The target is a BlaI/MecI/CopY family transcriptional regulator from Gammaproteobacteria.

Target sequence: MSQGRRKGVLAGLTQREQQVLDILYQHGESTSTEVQQLLGNDLSNATVRTILRTLEAKGYVGHSGESSRYLYFPTKDRKLLAKKMFDKLVNTFFSGSTIDAVTTFIDQDSDRIEQAEMERLVSLIEQSKQRSKE

Starting antibody Fv, with heavy chain (HC) and light chain (LC) each numbered sequentially: VH: EVQLLESGGGLVQPGGSLRLSCAASGFTISKYVMSWVRQAPGKGLEWVSAISGIDGSTYYADSVKGRFTISRDNSKNTLYLQMNSLRAEDTAVYYCVKNPGPYGPKSSVRGDSWGRGTTVTVSS VL: QSVLTQPPSVSEAPGQRVTIACSGSSSNIGGYLVSWYQQLPGKAPTLLIYYDDERPSGVSDRFSGSKSGTSASLAISGLQSEDEADYYCAAYDSILSAAVFGGGTKVTVL

In silico complex, binder last:
């Protein structure tokens, strides 16, 4: 039996593979033992190492050189991955209109956006307008 | 030879702002986790912030979150710390630190190159 | 209070061995690799030990690190006057999602 794709899981990753990748983005470079512990010790170290090798084969994870102290880290820009997921959501629910999606989010959730994040959004828009004049 | 040169410290009143700079040479800052660590007079070390090498993801200590912003300019090979809403407890020497790993706050534990620091004094 | 606890000072005669304890919890030392820093008077810190017990190139083998449970230790053998400094342990803390330092230990050579 297949489950439908869960929210927040990149295409081609299992839920456990996505969880391990999220740990590496949140906490940074990690040994397999550190990943295991950050998952709450729910998985064996051997299972965690298999997930890390699978992520490596899929091009999401790399490791540093010493074999006794393998440190795994994400190799893809988190923002580019998030953009792929956002684009899919926009196509599904907003007919491909990124502006409609962003406007809907801001209109519906404005109370939940902190003032500092709103000021950051305004600044980014202004910077983007300045670059497009060139 | 790796070198880190901090600047932008000074005397500022509570509620004020400063921007620290750290000019790096001998390595490419976008390949490594860069961090700021501070030391209040007569006190120990306190980690402040880090920025990842791969995608520029940022991390902050709870004590500075919302007030400080770490950033970098890769074309100038320079790290920054924008400090707003400064408080007396922000008084410290601020060190720019190169870390050997490419991603996340855990690399900050292994700072292998430190600048000489720049002094920030927040006083009436 | 520092997240990691160190004695404020230790002293020994030249040539002797001194140890510095660093006590933490399962969210830091118990789960993650420990580093040690040396800070000479008036200078920036320098990395002395990383990965619990490894030395960067150029660090004397008189310095050694170890870890047991939630406690780490730095040992300095053959104590010399140039070892007078402050020493800091450091680790990642998964609850804070941050690097944390001990309060520092001043080593005095008698």
């Amino acid at each position: 039996m297949s489950q439908g794709r869960r929210k927040g899981v990149l295409a081609g990753l299992t839920q456990r593979e996505q969880q391990v990748l999220d740990i590496l983005y949140q906490h940074g470079e990690s040994t397999s033992t550190e990943v295991q512990q950050l998952l709450g010790n729910d998985l064996s170290n051997a299972t965690v190492r298999t997930i890390l090798r699978t992520l490596e084969a899929k091009g999401y994870v790399g490791h540093s050189g010493e074999s006794s102290r393998y440190l795994y880290f994400p190799t893809k820009d988190r923002k580019l991955l998030a953009k792929k997921m956002f684009d899919k959501l926009v196509n599904t629910f907003f007919s491909g209109s990124t502006i409609d999606a962003v406007t809907t989010f801001i209109d519906q959730d404005s109370d939940r956006i902190e003032q500092a994040e709103m000021e950051r959004l305004v600044s980014l828009i202004e910077q983007s307008k300045q670059r497009s004049k060139e | 030879e790796v070198q880190l040169l901090e600047s932008g410290g000074g005397l500022v009143q509570p509620g004020g702002s400063l921007r620290l700079s750290c000019a790096a040479s001998g390595f490419t800052i976008s390949k490594y986790v860069m961090s700021w660590v501070r030391q209040a007079p007569g006190k120990g070390l306190e980690w402040v912030s880090a920025i990842s090498g791969i995608d520029g993801s940022t991390y902050y200590a709870d004590s500075v979150k919302g007030r400080f912003t770490i950033s970098r300019d890769n074309s100038k090979n320079t790290l920054y710390l924008q400090m707003n809403s400064l408080r007396a407890e922000d008084t410290a020497v601020y060190y720019c630190v190169k870390n050997p790993g490419p991603y996340g706050p855990k690399s900050s534990v292994r700072g292998d190159s430190w600048g000489r620091g720049t002094t920030v004094t927040v006083s009436s | 209070q520092s997240v990691l606890t160190q004695p404020p000072s230790v002293s020994e005669a030249p040539g002797q061995r001194v140890t510095i304890a660093c006590s933490g919890s399962s969210s830091n030392i118990g789960g993650y690799l420990v580093s040690w820093y040396q800070q000479l008077p008036g200078k920036a810190p320098t990395l002395l030990i990383y990965y619990d017990d490894e030395r960067p190139s150029g660090v004397s083998d008189r310095f050694s690190g170890s870890k047991s449970g939630t406690s780490a230790s730095l040992a300095i053998s053959g104590l010399q006057s140039e070892d007078e400094a402050d020493y800091y342990c450091a680790a990642y803390d998964s609850i804070l999602s941050a690097a944390v330092f001990g309060g520092g230990t001043k080593v005095t050579v008698l």

All structures and binding effects here are model predictions, so experiments might show something different.

The first candidate is HC Gly101Lys, which our model estimates will diminish binding. Gly101, in CDR-H3, only grazes target Glu29. A lysine might seem a natural partner for that acid, but the model cannot place the variant on the target with confidence. The loop may need glycine's flexibility or small size here.

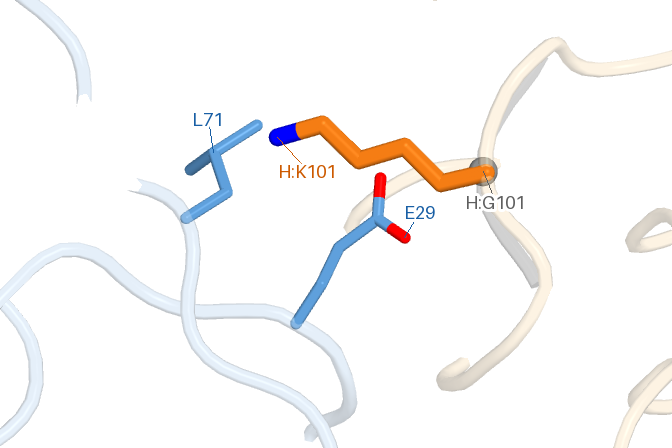
HC Gly101Lys laid onto the parent's pose near target Glu29 and Leu71, with the old residue in gray, the new one in orange and target residues in blue. Here and below, any dashes link polar atoms that lie close in one sampled model; only those that persist from model to model count as bonds in the text.

The HC Asp55Lys variant is predicted to underperform the parent sequence. In CDR-H2, Asp55 lies against target Asp77, an awkward pairing of like charges, but it also hydrogen bonds to the backbone of target Arg78. Reversing the charge leaves no reliable binding arrangement, which suggests that the backbone bond is worth more than relief from the repulsion.

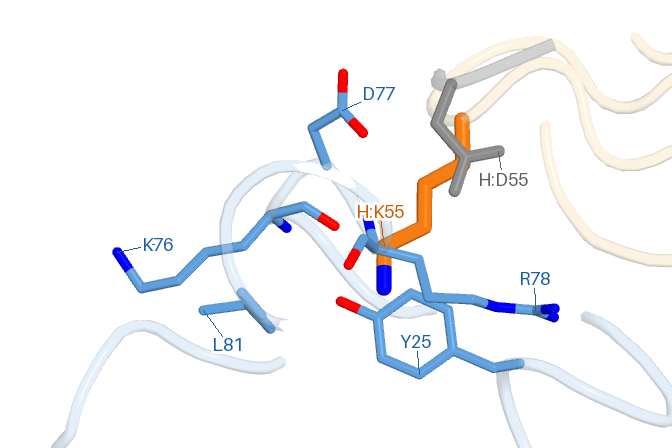
HC Asp55Lys laid onto the parent's pose beside target Lys76, Asp77 and Arg78.

With HC Ser57Asn, the modelled grip on the target is looser than before. This CDR-H2 serine just brushes target Arg78, and with the larger asparagine the complex becomes uncertain. So faint a contact does little to explain the loss.

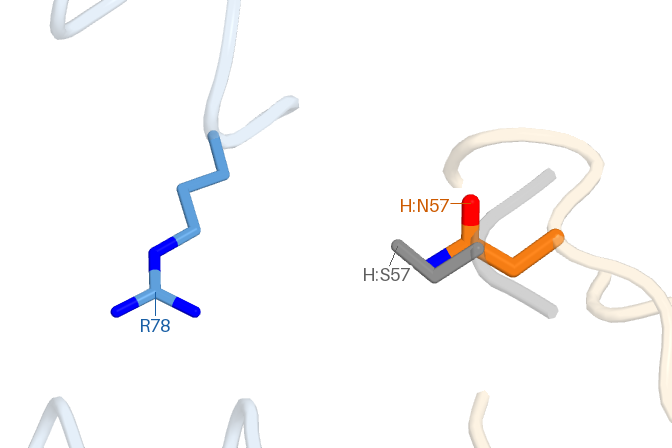
HC Ser57Asn next to target Arg78.

The next candidate combines HC Lys106Tyr, HC Val109Ala and LC Tyr32Phe, and the predicted outcome is a loss of affinity. In CDR-H3, Lys106 rests against target His27 and Ser30, hydrogen bonds to Ser30 and the Glu29 backbone, and forms a salt bridge with Glu34. HC Val109 has no lasting target contact, while LC Tyr32, in CDR-L1, leans on target Glu34 and Leu38.

The variant has no dependable placement. A bulky ring could disrupt the polar network around HC Lys106, but with three substitutions at once the blame cannot be assigned.

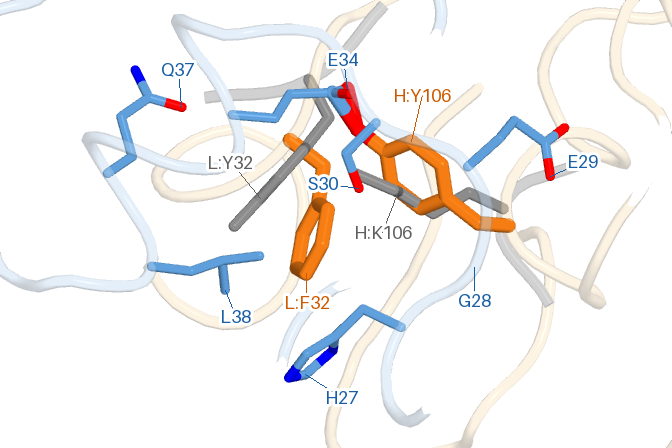
HC Lys106Tyr and LC Tyr32Phe with target His27 to Ser30, Glu34 and Leu38.

Introducing HC Tyr103Phe is expected to lower binding. This CDR-H3 tyrosine nestles against target Tyr25 and Pro74, pairs backbone to backbone with Glu29, and hydrogen bonds to Arg78. Phenylalanine removes only the hydroxyl, yet the model no longer settles on a binding position. That polar tip may help seat the ring.

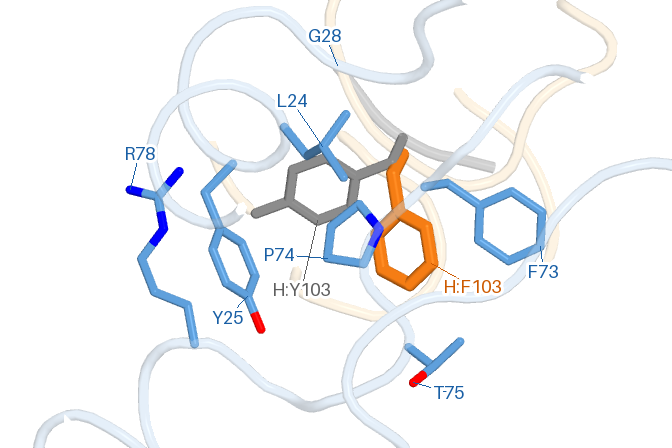
HC Tyr103Phe laid onto the parent's pose among target Tyr25, Pro74 and Arg78.

Our model estimates that LC Tyr32Phe on its own boosts binding. The ring still lies against target Glu34 and Leu38, so the hydroxyl appears dispensable here. Next door, the backbone of LC Leu33 gains a hydrogen bond to target Glu34, hinting that CDR-L1 sits more snugly.

Meanwhile HC Tyr103 loses its bond to target Arg78, so that bond is evidently not essential. The result also points to the HC substitutions as the likelier trouble in the earlier triple. LC Phe32 joins the parent sequence.

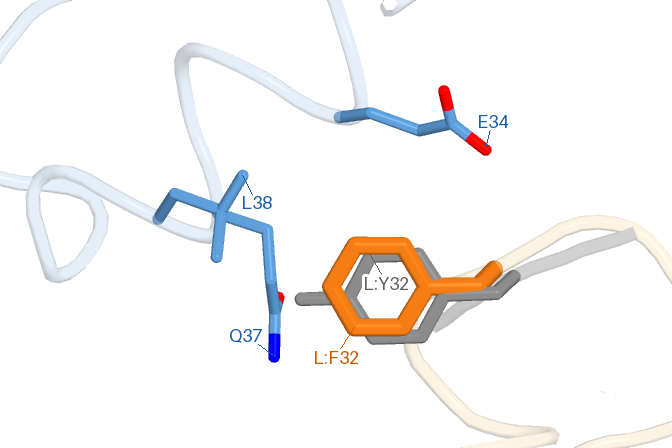
LC Tyr32Phe beside target Glu34, Gln37 and Leu38.

The HC Lys106Gln variant outperforms the parent sequence in predicted binding. Glutamine gives up the salt bridge to target Glu34, a bond to the Gly28 backbone and close packing with Ser30. It keeps the hydrogen bonds to Ser30 and the Glu29 backbone, and now rests against Glu29. Elsewhere, HC Ile54 loses touch with target Phe73.

The contacts alone do not explain the gain, but they suggest that this site needs a flexible hydrogen-bonding side chain more than a positive charge. HC Gln106 is carried forward.

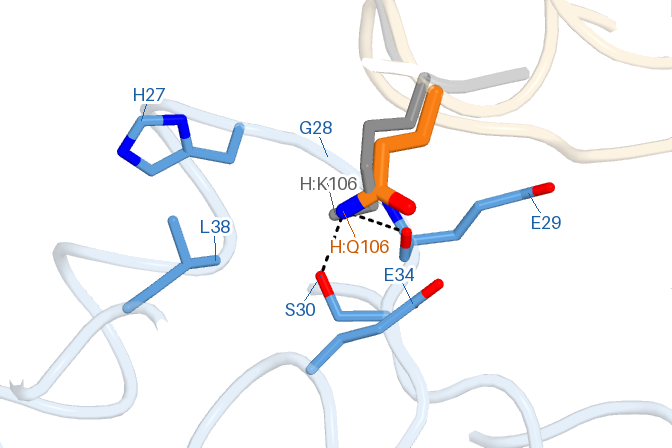
HC Lys106Gln with target Gly28, Glu29, Ser30 and Glu34.

The HC Arg110Gly variant's computed grip is far looser than before. Arg110, in CDR-H3, forms a salt bridge with target Glu29 in the parent sequence, and the glycine variant cannot be docked convincingly. Removing the side chain takes away that charge pairing and may also make the loop floppier.

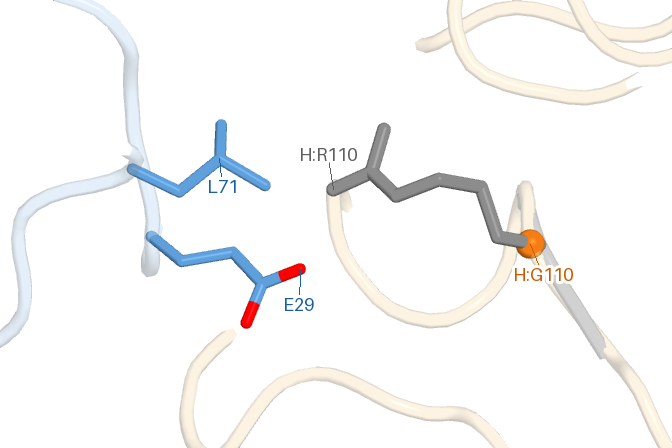
HC Arg110Gly laid onto the parent's pose near target Glu29 and Leu71.

For HC Pro102Lys, LC Gly31Ile and LC Leu33Asp together, the predicted outcome is a gain of affinity. In CDR-H3, Lys102 keeps proline's contact with target Phe73 and adds a backbone hydrogen bond to Glu29, plausibly because lysine has the backbone NH that proline lacks. In CDR-L1, Ile31 fits against target Glu34 and Gln37, which glycine hardly reached. LC Asp33 looks less helpful, losing the backbone bond to target Glu34 and bringing a like charge close to it.

Other contacts shift too. HC Ile54 moves from target Thr75 back to Phe73, LC Ser97 gains a hydrogen bond to target Gln26, and HC Gln106 and Ser107 no longer press against target Glu29. No single substitution can take the credit, and all three enter the parent sequence.

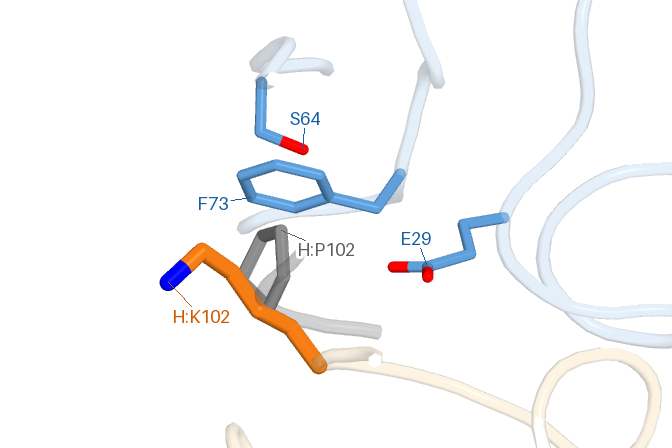
HC Pro102Lys with target Glu29, Ser64 and Phe73.

Introducing HC Asp55Ser, HC Tyr103Leu and LC Tyr92Val is expected to lower binding sharply. Each replaces a residue with an established role: HC Asp55 bonds to the backbone of target Arg78, HC Tyr103 lies against target Tyr25 and Pro74, and LC Tyr92, in CDR-L3, both touches and hydrogen bonds to target His27. No trustworthy complex emerges. The smaller side chains probably leave gaps, though their separate costs are unknown.

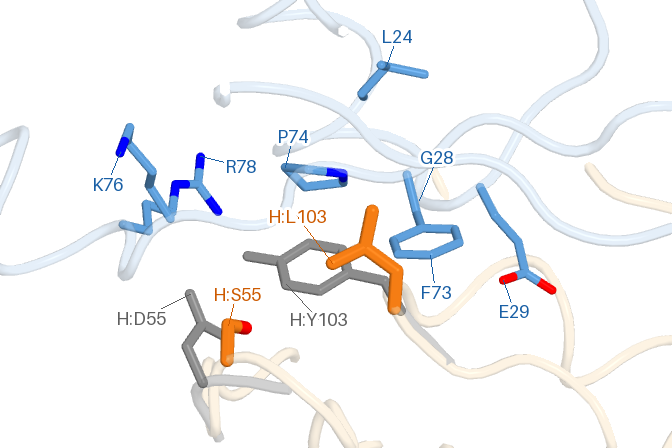
HC Tyr103Leu and HC Asp55Ser laid onto the parent's pose near target Phe73, Pro74 and Arg78.

Our model estimates that LC Ser94Asp greatly diminishes binding. The CDR-L3 serine sits at the fringe of target His27 and Leu38. Aspartate makes no lasting contact, and the antibody adopts a different position on the target. A negative charge may be unwelcome beside a leucine on an already acidic surface.

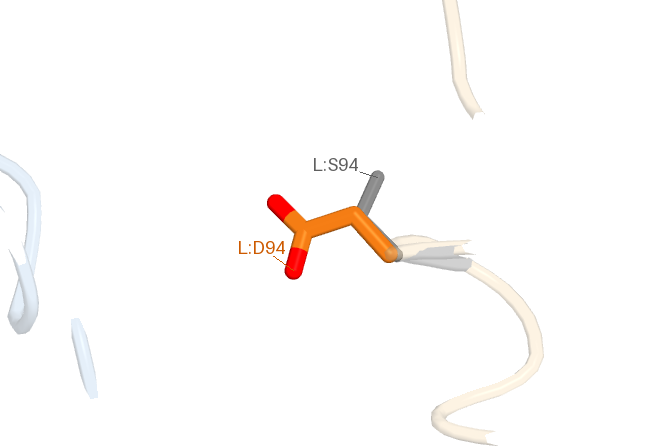
LC Ser94Asp with the parent laid onto the variant's pose, where no target residue is close enough to draw.

The HC Ser107Asp variant is predicted to fall far short of the parent sequence. Ser107, in CDR-H3, makes only glancing contact with target Glu29, and with aspartate there the model finds no clear way to bind. Repulsion between the neighboring carboxylates is a reasonable explanation.

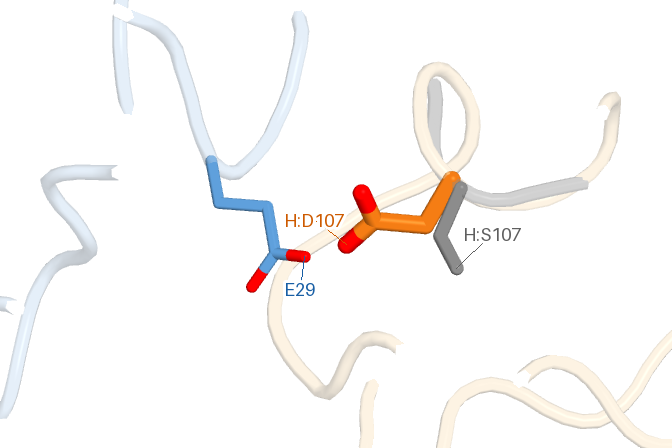
HC Ser107Asp laid onto the parent's pose next to target Glu29.

With HC Gly101Ser, the modelled grip is much looser than before. Serine is a modest addition where glycine skims target Glu29, yet the placement of the antibody becomes unreliable, as it did with lysine. This suggests that the backbone shapes open to glycine matter more than simple lack of room.

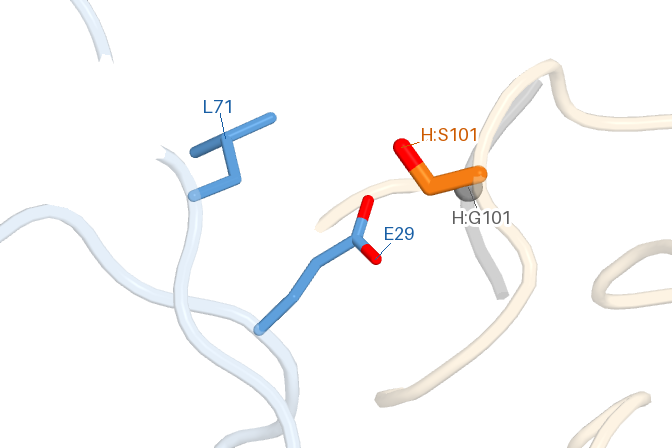
HC Gly101Ser laid onto the parent's pose near target Glu29 and Leu71.

For HC Gly101Arg, the predicted outcome is a loss of affinity. Arginine reaches target Glu29 and Leu71 and lies against both, making more contact than glycine does, although it forms no salt bridge. The added contact apparently fails to repay the cost of replacing glycine.

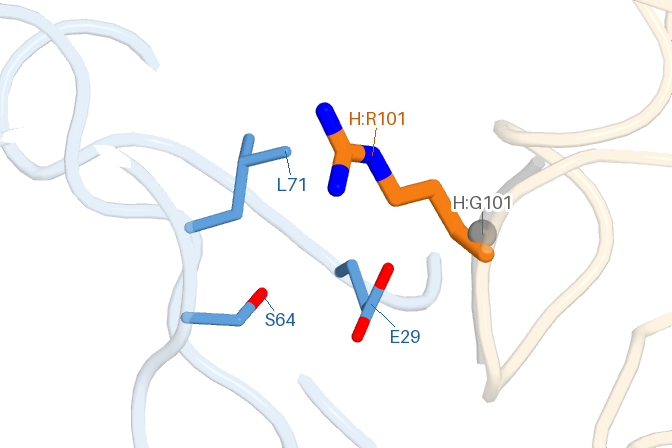
HC Gly101Arg with target Glu29, Ser64 and Leu71.

Introducing LC Tyr92Thr is expected to lower binding. Tyrosine supplies both a ring surface and a hydrogen bond to target His27, whereas threonine holds no steady contact, presumably because it is too short. HC Gln106 also loses its bond to the backbone of target Glu29. A new contact between LC Ile31 and target Leu38 does not make up the difference.

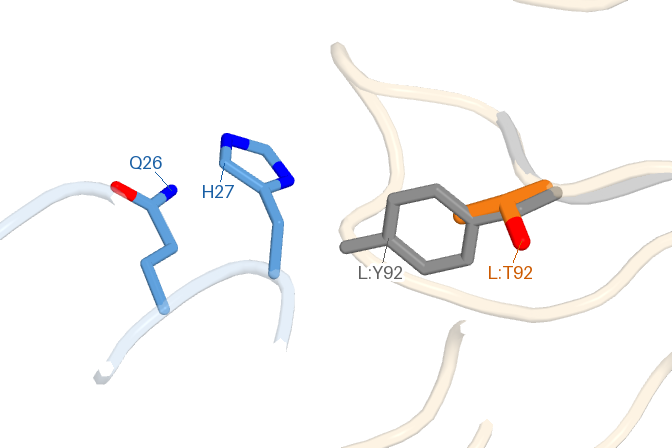
LC Tyr92Thr beside target Gln26 and His27.

Our model estimates that HC Gly101Trp diminishes binding. Like arginine, tryptophan settles against target Glu29 and Leu71, where glycine offers almost nothing. Small, charged and aromatic replacements all fare worse, which fits the idea that this position chiefly serves the shape of CDR-H3.

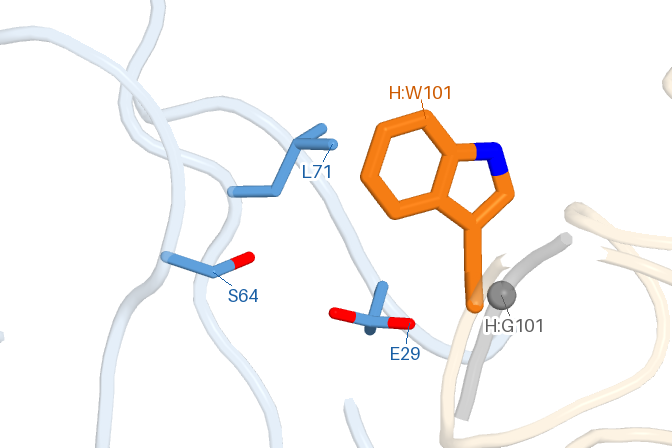
HC Gly101Trp with target Glu29, Ser64 and Leu71.

The LC Ile31Phe variant is predicted to underperform the parent sequence by a wide margin. Isoleucine touches both target Glu34 and Gln37, while phenylalanine keeps only Gln37. A compact, branched side chain seems to suit this helix surface better than a broad, flat ring.

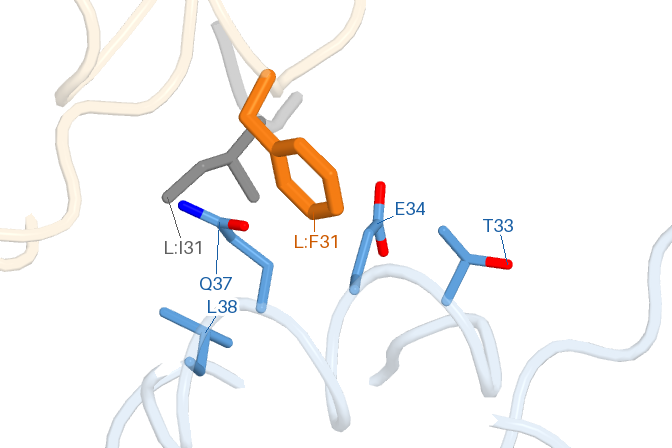
LC Ile31Phe with target Thr33, Glu34, Gln37 and Leu38.

The best design overall carries HC Pro102Lys, HC Lys106Gln, LC Gly31Ile, LC Tyr32Phe and LC Leu33Asp. It is predicted to bind far better than the starting antibody, and its interface is modelled with confidence.

Final sequence: VH: EVQLLESGGGLVQPGGSLRLSCAASGFTISKYVMSWVRQAPGKGLEWVSAISGIDGSTYYADSVKGRFTISRDNSKNTLYLQMNSLRAEDTAVYYCVKNPGKYGPQSSVRGDSWGRGTTVTVSS VL: QSVLTQPPSVSEAPGQRVTIACSGSSSNIGIFDVSWYQQLPGKAPTLLIYYDDERPSGVSDRFSGSKSGTSASLAISGLQSEDEADYYCAAYDSILSAAVFGGGTKVTVL

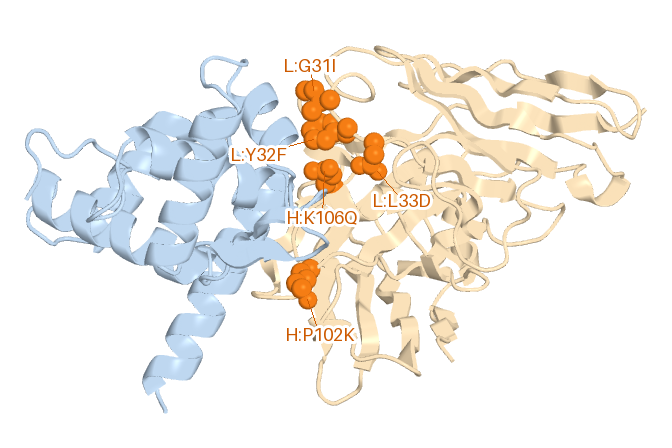
The whole final complex, with the target in pale blue, the antibody in pale orange and side chains that differ from the start as orange spheres.

The predictions favor a binder whose CDR-H3 follows the target from His27 to Ser30 with hydrogen bonds, many involving backbone atoms. Glutamine suits HC 106, where in the final design it bonds to target His27, Glu29, Ser30 and Glu34. HC Lys102 and Tyr103 bond to target Glu29 through their backbones while their side chains cover target Phe73, Tyr25 and Pro74. Glycine is preferred at HC 101. Arginine is worth keeping at HC 110, although its salt bridge is not among the final design's contacts.

On the light chain, the predictions favor nonpolar side chains against the helix bearing target Glu34, Gln37 and Leu38, with isoleucine at LC 31 and phenylalanine at LC 32. Target His27 is best met by the ring and hydroxyl of LC Tyr92. At the edges, HC Asp55 holds the backbone of target Arg78, and LC Tyr51 and Glu54 meet target Arg69, though those LC positions remain untested.

The predictions argue against acids at HC 107 or LC 94, a large ring at LC 31, asparagine at HC 57, and trimming the tyrosines at HC 103 and LC 92. They also discourage designing by charge alone: adding a positive residue near a target acid does not help at HC 55 or HC 101, while a neutral hydrogen-bonding residue does better than lysine at HC 106.